A nanobody against a DUF3717 protein, mutation by mutation

We begin with a 120-residue nanobody that rests all three CDR loops on its target, a DUF3717 domain-containing protein from Pelagibacterium. Every structure and every effect on binding here is a computed prediction, not a laboratory measurement.

Here is the target: MKTLTRNELALMLVWTFRDQRVESAAKPHGDALALYCNVMALPVAEAATIVHHARSGDVPPSDPVALARWTRGMILLCDMLAQPMCSLSIAEADGKPAGLAA

And here is the starting binder: EVQLVESGGRLVRTGGSLRLSCAASGLDSPVYEISWFRQAPGKEREVVADITIIDGSTWHADFVKGRFTISRDNAKNTVYLQMNSLKPEDTAVYYCARRRLLVRDSKPHWGQGTQVTVSS

Structure prediction before any mutation:
């Protein structure tokens, strides 16, 4: 089964914060809202760095200090996404069929 | 509404090649994965290959590595499965499915399937 890469996650963050404007939109896409919830569960410094750079599309950040915080945040976020923290309330356990390499 | 339509399944000889297509419509997010699954009679449905749409990265099950290749035509919103060096054990109904990546409750949206039959 394919695992989510940091680069893929970075692109999803840009879509969430820049394109969907999840922080202020009246009706953000459910996928954007789910990712937003996971970012908000990170430590404040890493979350702030992720949001700032995802809004602008500067991913990964050019600045070395911001890059270090981003990298820590991305590692933590990838770990969190393997264990959902903001699951939808109507979740159905009908993912990939039984016997999948997941 | 998401719709997935598979095509291209047919009878082929052992060692032959075949390309399956999955035409997708109604997708409103780049945060999803398209997968090919197969199900032989009396067996469980099993994942063959995945593609992540946002960056085009792919994964293939070990039992098809080197023989099958998943790919995407970005312009046509179509995902392909190129199947080479086919064996009788590849005989199955092949399904494409869409799974949302950031939602654990993702219920796959299944296509109708396309039959592939590999003869000796």
């Amino acid at each position: 089964m394919k695992t989510l890469t940091r680069n893929e996650l970075a692109l999803m963050l840009v879509w969430t914060f820049r394109d969907q404007r999840v922080e202020s939109a009246a009706k953000p896409h459910g996928d954007a809202l789910a990712l937003y919830c996971n970012v908000m569960a990170l430590p404040v410094a890493e979350a702030a760095t992720i949001v700032h750079h995802a809004r602008s599309g500067d991913v990964p950040p050019s600045d070395p200090v911001a890059l270090a915080r981003w990298t820590r945040g991305m590692i933590l976020l990838c770990d969190m996404l393997a264990q959902p923290m903001c699951s939808l309330s109507i979740a159905e356990a009908d993912g990939k069929p039984a016997g999948l390499a997941a | 509404e998401v719709q997935l339509v598979e095509s291209g399944g047919r009878l082929v000889r052992t060692g032959g090649s075949l390309r399956l297509s999955c035409a997708a419509s109604g997708l409103d997010s780049p945060v999803y994965e398209i997968s090919w699954f197969r199900q032989a009679p009396g067996k469980e449905r099993e994942v063959v290959a995945d593609i992540t749409i946002i960056d085009g990265s792919t994964w293939h099950a070990d039992f098809v590595k080197g023989r099958f290749t998943i790919s995407r035509d970005n312009a046509k919103n179509t995902v392909y499965l190129q199947m080479n060096s086919l064996k009788p054990e590849d005989t199955a109904v092949y399904y494409c499915a869409r799974r949302r990546l950031l939602v654990r409750d993702s219920k796959p949206h299944w296509g109708q399937g396309t039959q592939v039959t590999v003869s000796s």

Numbering runs sequentially along each chain, with no antibody scheme. In CDR1, binder residues D28 through V31 lie across target M12, W15, H29 and D31. In CDR2, binder I54 sits against target E8, L11 and M12 on a helix, while its neighbors gather around target M1, K2 and E8. From CDR3, binder L102 meets target M12, L35 and L81, and binder R104 reaches target A82. This design is our current lead, and each trial builds on whichever design holds that place.

Trial 1. We start in CDR3 with R104L/D105V. Binder R104 hydrogen-bonds to the backbone of target A82, while D105 has no steady partner. Introducing the pair lowers the predicted affinity, so we keep the starting design. The variant cannot be placed reliably on the target. Losing the hydrogen bond may matter, but we cannot separate the two mutations.

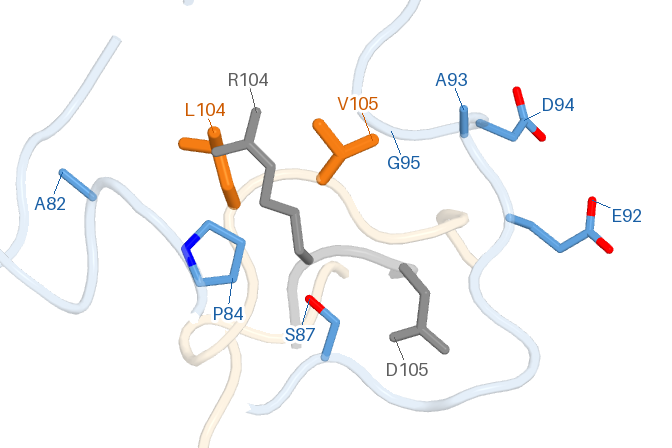
R104L/D105V is laid onto the earlier pose near target A82, P84 and S87, with old side chains gray, new ones orange and target residues blue. In every panel, a dashed line is a polar contact in that particular model; the text follows the consensus of the predictions, so the two can differ.

Trial 2. R104P changes only the arginine that bonds to target A82. The expected effect on affinity is detrimental, and again the pose is uncertain. Proline cannot donate that hydrogen bond and also restricts the backbone, either of which could account for the loss.

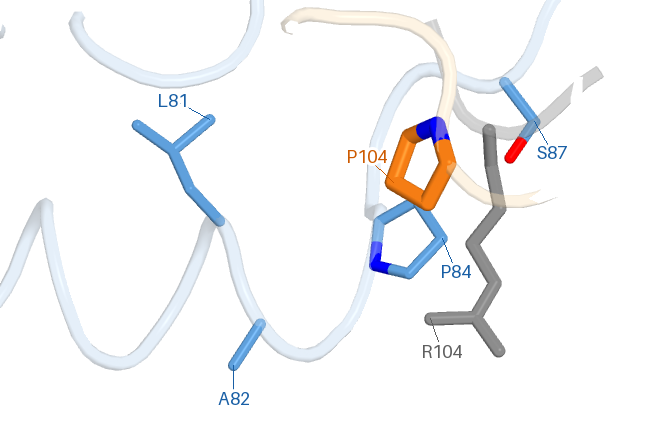
R104P is overlaid on the earlier pose beside target L81, A82, P84 and S87.

Trial 3. D50I replaces a CDR2 aspartate that just grazes target M1 and K2. The prediction classes this mutant as roughly affinity-neutral, and we do not carry it forward. The isoleucine settles against target K2 and the pose shifts, apparently with little net benefit.

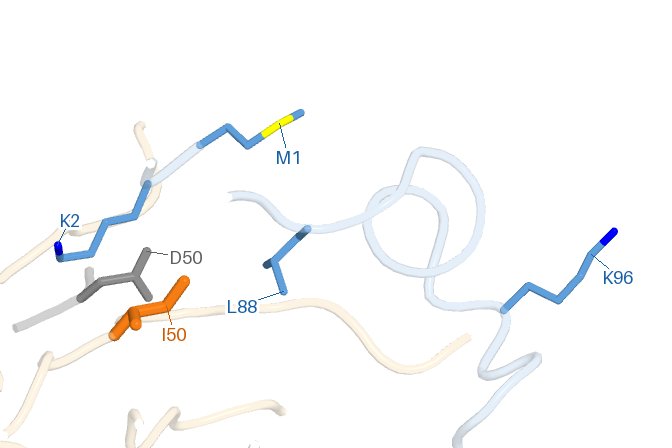
D50I is shown with target M1, K2, L88 and K96.

Trial 4. R100H alters a CDR3 arginine that only brushes target D31. Once it is introduced, the modelled interaction strengthens, and this becomes the current lead. The histidine lies against target D31 and hydrogen-bonds to it. The pose shifts, bringing binder S29 against target D31 and binder L101 against target L4. You might expect arginine to suit an aspartate, but the shorter histidine seems to put its donor in a more useful place.

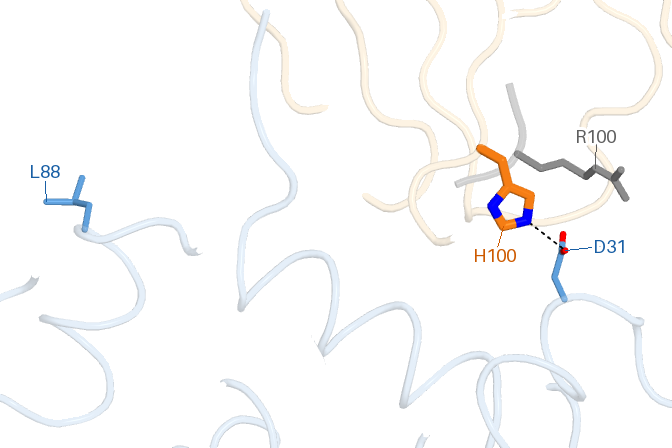
R100H is shown with target D31 and L88.

Trial 5. I54L moves a branch point in the side chain that touches target E8, L11 and M12. The computed call on binding is unfavorable, so isoleucine stays. Leucine keeps target E8 and L11 but loses M12. Binder Y32 gains a hydrogen bond to target D31, but binder D50 and T52 lose theirs to target K2. This patch appears to care about shape as well as hydrophobicity.

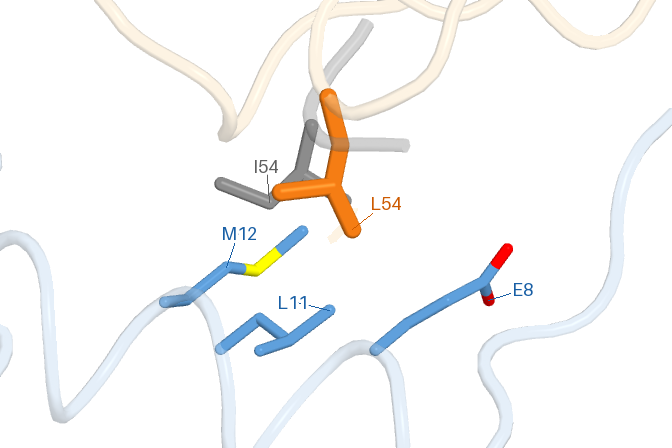
I54L appears beside target E8, L11 and M12.

Trial 6. Next is S57E/L101Y. Binder S57 hydrogen-bonds to target K2 and E8, and binder L101 leans on target L4. Predicted affinity is diminished versus the current lead. The glutamate touches target K2 without either bond, while the tyrosine spreads over target K2, T3, L4 and E8, bonding to E8 and the T3 backbone. Meanwhile binder T52 loses its bond to target K2, and binder V31 leaves target M12. The new contacts may not repay what they displace.

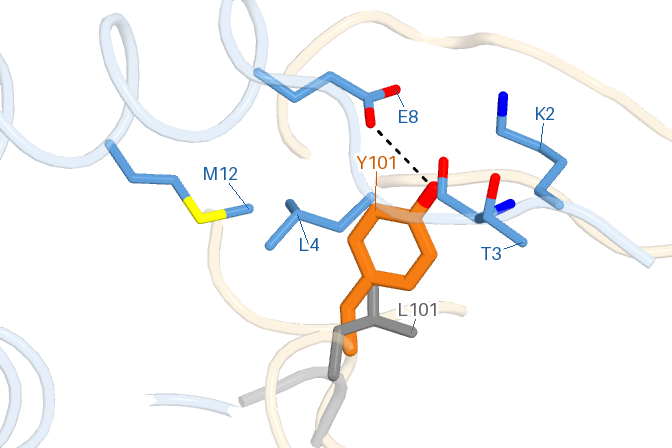
L101Y is shown with target K2, T3, L4, E8 and M12, the old binder laid onto the new pose.

Trial 7. P30G removes the CDR1 proline ring that rests on target W15. Introducing it sharply lowers the predicted affinity. Glycine hardly reaches target M12 or W15, and its neighbors suffer too: binder D28 loses its bond to target H29, and binder S29 its packing against target H29 and D31. Proline probably both covers the tryptophan and holds the loop in shape.

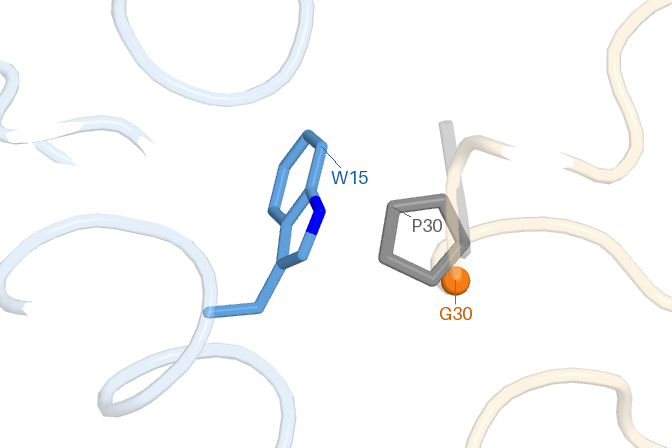
P30G is shown next to target W15.

Trial 8. P30D/H100R changes that same proline on target W15 and returns the histidine bonded to target D31 to arginine. The expected effect on affinity is severely detrimental. No dependable pose emerges, but a charge beside the tryptophan and the reversal of trial 4 could both contribute.

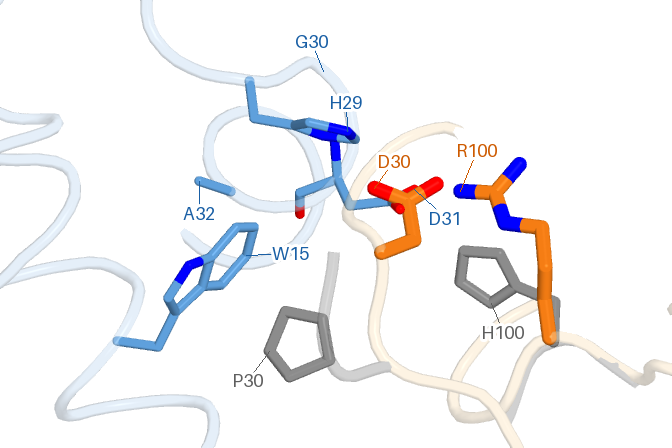
P30D/H100R is laid onto the earlier pose near target W15, H29 and D31.

Trial 9. L101F puts an aromatic ring in place of the leucine touching target L4. This mutant is predicted to be strongly affinity-reducing. Phenylalanine reaches both target L4 and M12, but the pose shifts and binder T52 loses its bond to target K2. That bond also disappears in the variant with tyrosine here, suggesting that a ring at 101 disturbs the CDR2 contacts.

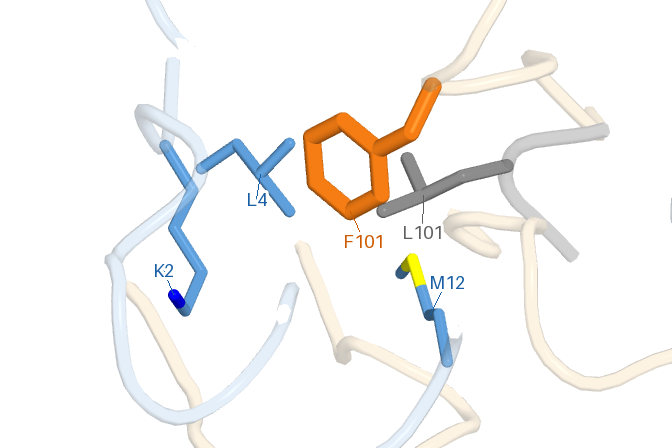
L101F appears with target K2, L4 and M12.

Trial 10. Now take V31I/T52N. Binder V31 sits against target M12 and D31, and binder T52 hydrogen-bonds to target K2 and E8. Once both mutations are in, the modelled interaction weakens greatly. Without a trustworthy pose, contacts cannot tell us whether the extra bulk at 31, the different polar group at 52, or both are responsible.

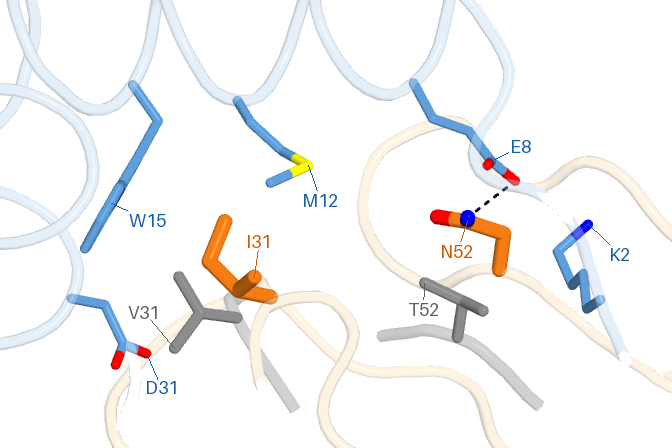
V31I/T52N is shown with target K2, E8, M12, W15 and D31.

Trial 11. T58L/L102R changes a threonine with no lasting target contact and the leucine nestled among target M12, L35 and L81. The computed verdict on binding is very unfavorable, and the binder's position is unresolved. Putting a charged arginine into that hydrophobic patch is the likely cause, though it is not tested alone.

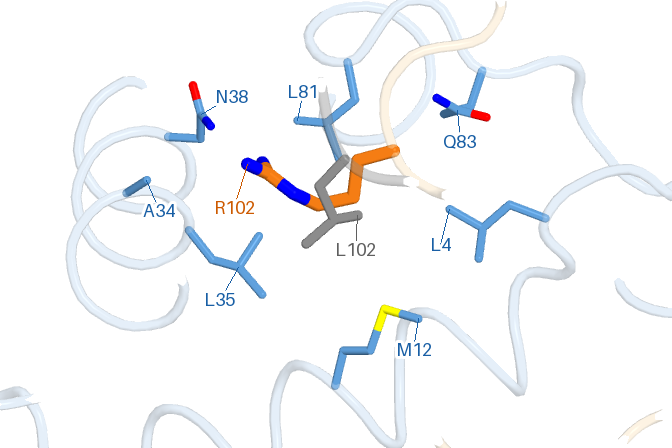
L102R is overlaid on the earlier pose among target residues including M12, L35 and L81.

Trial 12. V103Q replaces a valine in only glancing contact with target Q83. Predicted affinity is about the same as for the current lead, which we keep. The glutamine forms a hydrogen bond to target Q83 through its own backbone, so the new side chain seems to add little.

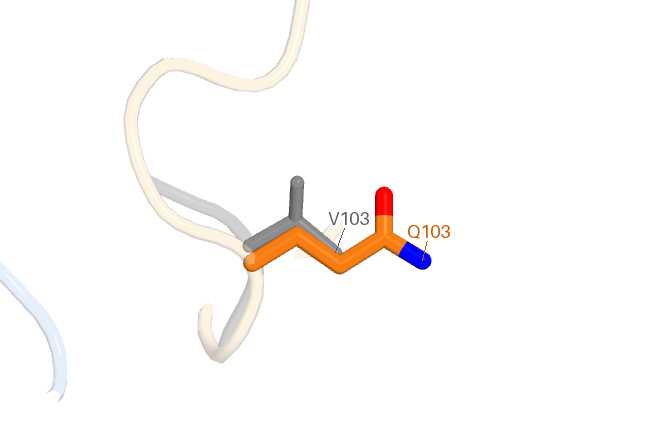
V103Q is shown with no target residue close enough to draw.

Trial 13. Back in CDR1, D28K/P30A changes the aspartate bonded to target H29 and the proline on target W15. Introducing the pair lowers the predicted affinity. Alanine still touches the tryptophan, but lysine only skims target W15 and H29. The missing hydrogen bond and a looser loop are both plausible costs.

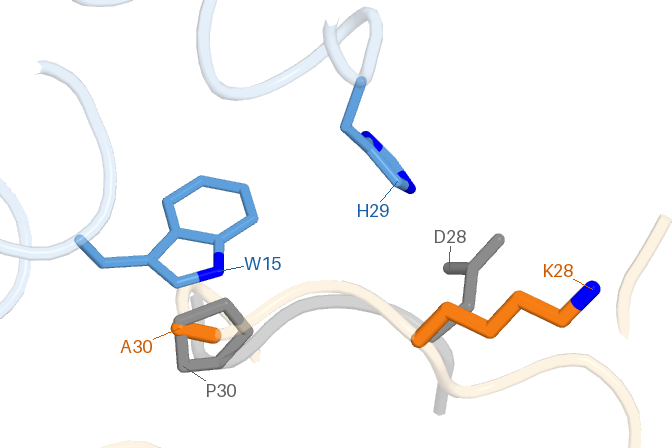
D28K/P30A appears beside target W15 and H29.

Trial 14. P30Q puts a longer, polar side chain where proline meets target W15. The expected effect on affinity is detrimental. Glutamine keeps that contact and binder Y32 gains a bond to target D31, but binder S29 loses its packing there and binder T52 its bond to target K2. Touching the tryptophan may explain why glutamine fares better than glycine, while neither supplies proline's rigidity.

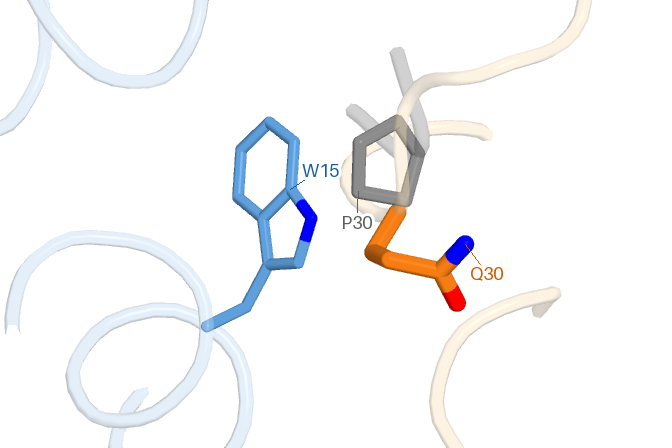
P30Q is shown next to target W15.

Trial 15. I54K places a positive charge where isoleucine contacts target E8, L11 and M12. The prediction classes it as strongly affinity-reducing and offers no reliable pose. Lysine could in principle pair with the glutamate, but covering the target's leucine and methionine with a fitted hydrophobic group probably matters more.

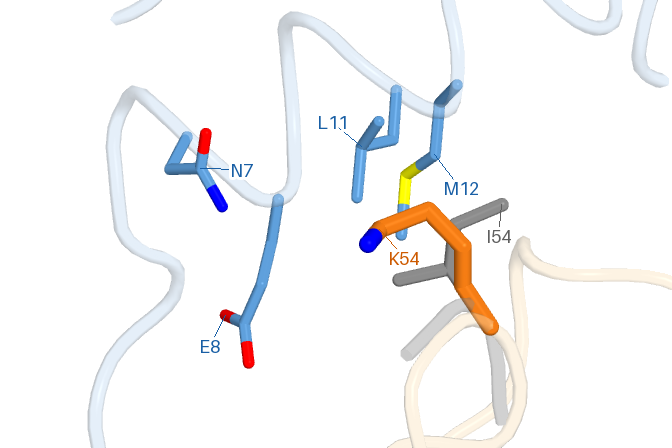
I54K is laid onto the earlier pose near target N7, E8, L11 and M12.

Trial 16. Consider T52Y/D55S. Binder T52 bonds to target K2 and E8, and binder D55 holds its negative charge close to that same E8. With both introduced, the modelled interaction strengthens, and they join R100H in the current lead. The tyrosine lies along target K2, T3, L4 and E8 and bonds to the K2 backbone. The serine bonds to target E8, and binder Y32 to target D31, although binder S57 loses its bond to target E8 and binder L101 leaves target L4. Broader packing and relief of charge repulsion may both help.

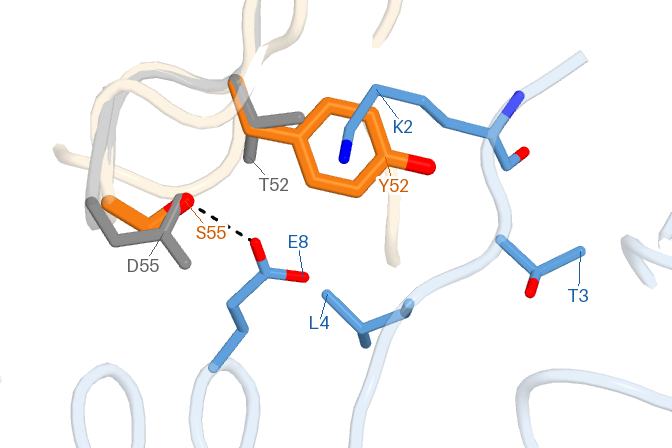
T52Y/D55S is shown with target K2, T3, L4 and E8, the old binder laid onto the new pose.

Trial 17. V31L/Y52V enlarges the valine against target M12 and D31 and shrinks the tyrosine lying along target K2 through L4 and E8. Predicted affinity falls far below that of the current lead. Leucine adds target W15, but valine gives up target T3, L4 and the backbone bond. The pose shifts, and binder Y32 and S57 lose their hydrogen bonds. This fits a useful role for the tyrosine, although both variants that enlarge position 31 also fare badly.

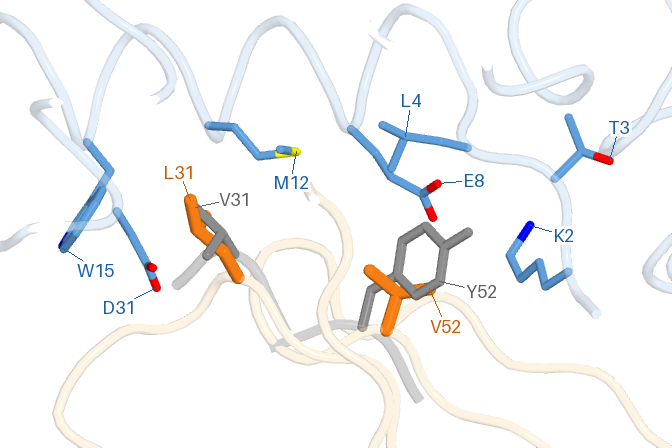
V31L/Y52V appears with target K2, T3, L4, E8, M12, W15 and D31.

Trial 18. S57E now comes alone, replacing a serine that bonds to target K2. The computed call on binding is about neutral, so serine stays. Glutamate forms a salt bridge with target K2 but also sits near target E8, and attraction and repulsion may cancel. This hints that L101Y carries the cost in trial 6, though the surrounding binder has since changed.

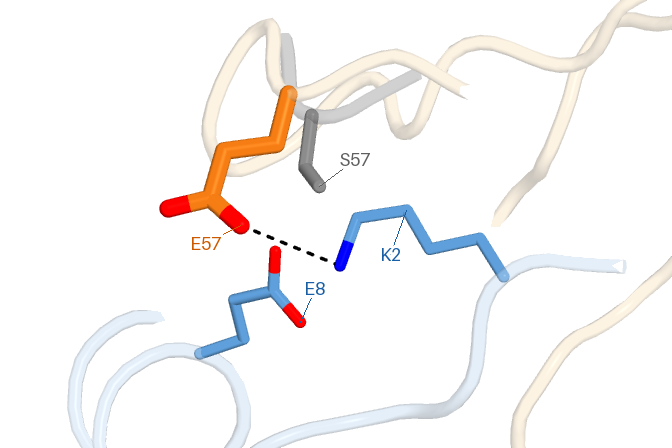
S57E is shown with target K2 and E8.

Trial 19. E33D/D50Y shortens a glutamate with no steady target contact and replaces the aspartate that grazes target M1 and K2. Introducing the pair raises the predicted affinity, and both pass into the current lead. The new tyrosine lies against target K2 and bonds to its backbone. Binder Y32 gains packing against target D31, while binder Y52 lets go of target T3. Since binder D33 still has no steady partner, the contacts point toward position 50, but an indirect effect from 33 remains possible.

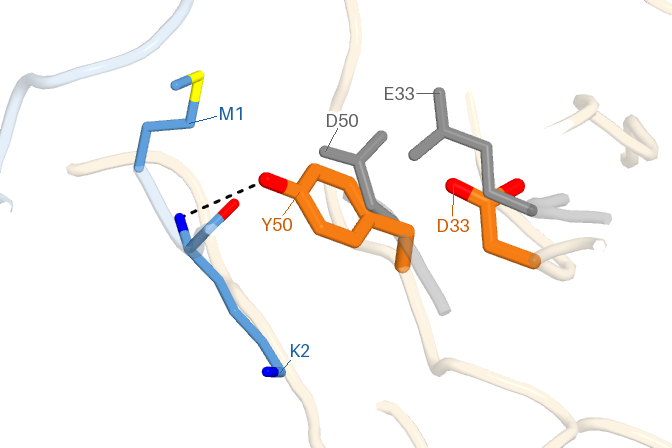
E33D/D50Y is shown with target M1 and K2.

That makes E33D/D50Y/T52Y/D55S/R100H the best design overall. Its predicted binding is far better than that of the starting design, and its interface is modelled with confidence.

Here is its sequence: EVQLVESGGRLVRTGGSLRLSCAASGLDSPVYDISWFRQAPGKEREVVAYIYIISGSTWHADFVKGRFTISRDNAKNTVYLQMNSLKPEDTAVYYCARRHLLVRDSKPHWGQGTQVTVSS

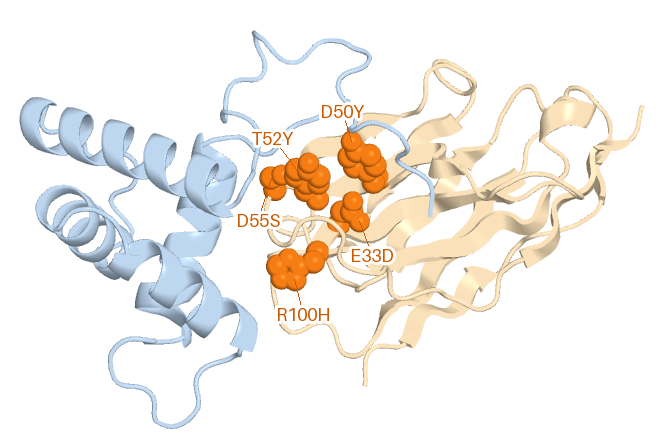
The whole final complex has the target in pale blue, the binder in pale orange and the side chains that differ from the start as orange spheres.

So what does this target want? Around target K2, L4 and E8, the predictions favor aromatic and uncharged polar side chains in CDR2: tyrosines at 50 and 52 that bond to the target backbone, W59 alongside, and serine at 55 facing the glutamate. Those mutations arrive in pairs, so their individual shares are uncertain. On the hydrophobic surface around target M12, the favored binder residues are isoleucine at 54 and leucine at 102. Around target W15, H29 and D31, the predictions favor proline at binder position 30, flanked by D28, S29, V31 and Y32, with histidine at 100 supplying another hydrogen bond.

They disfavor replacing that proline, putting charge into the hydrophobic contacts, and adding an aromatic ring at binder position 101. They also suggest caution about enlarging binder V31 or replacing R104, although the arginine is not among the final design's contacts. Above all, they favor side chains that fit while sparing the key contacts around them, since touching more of the target does not by itself improve predicted binding.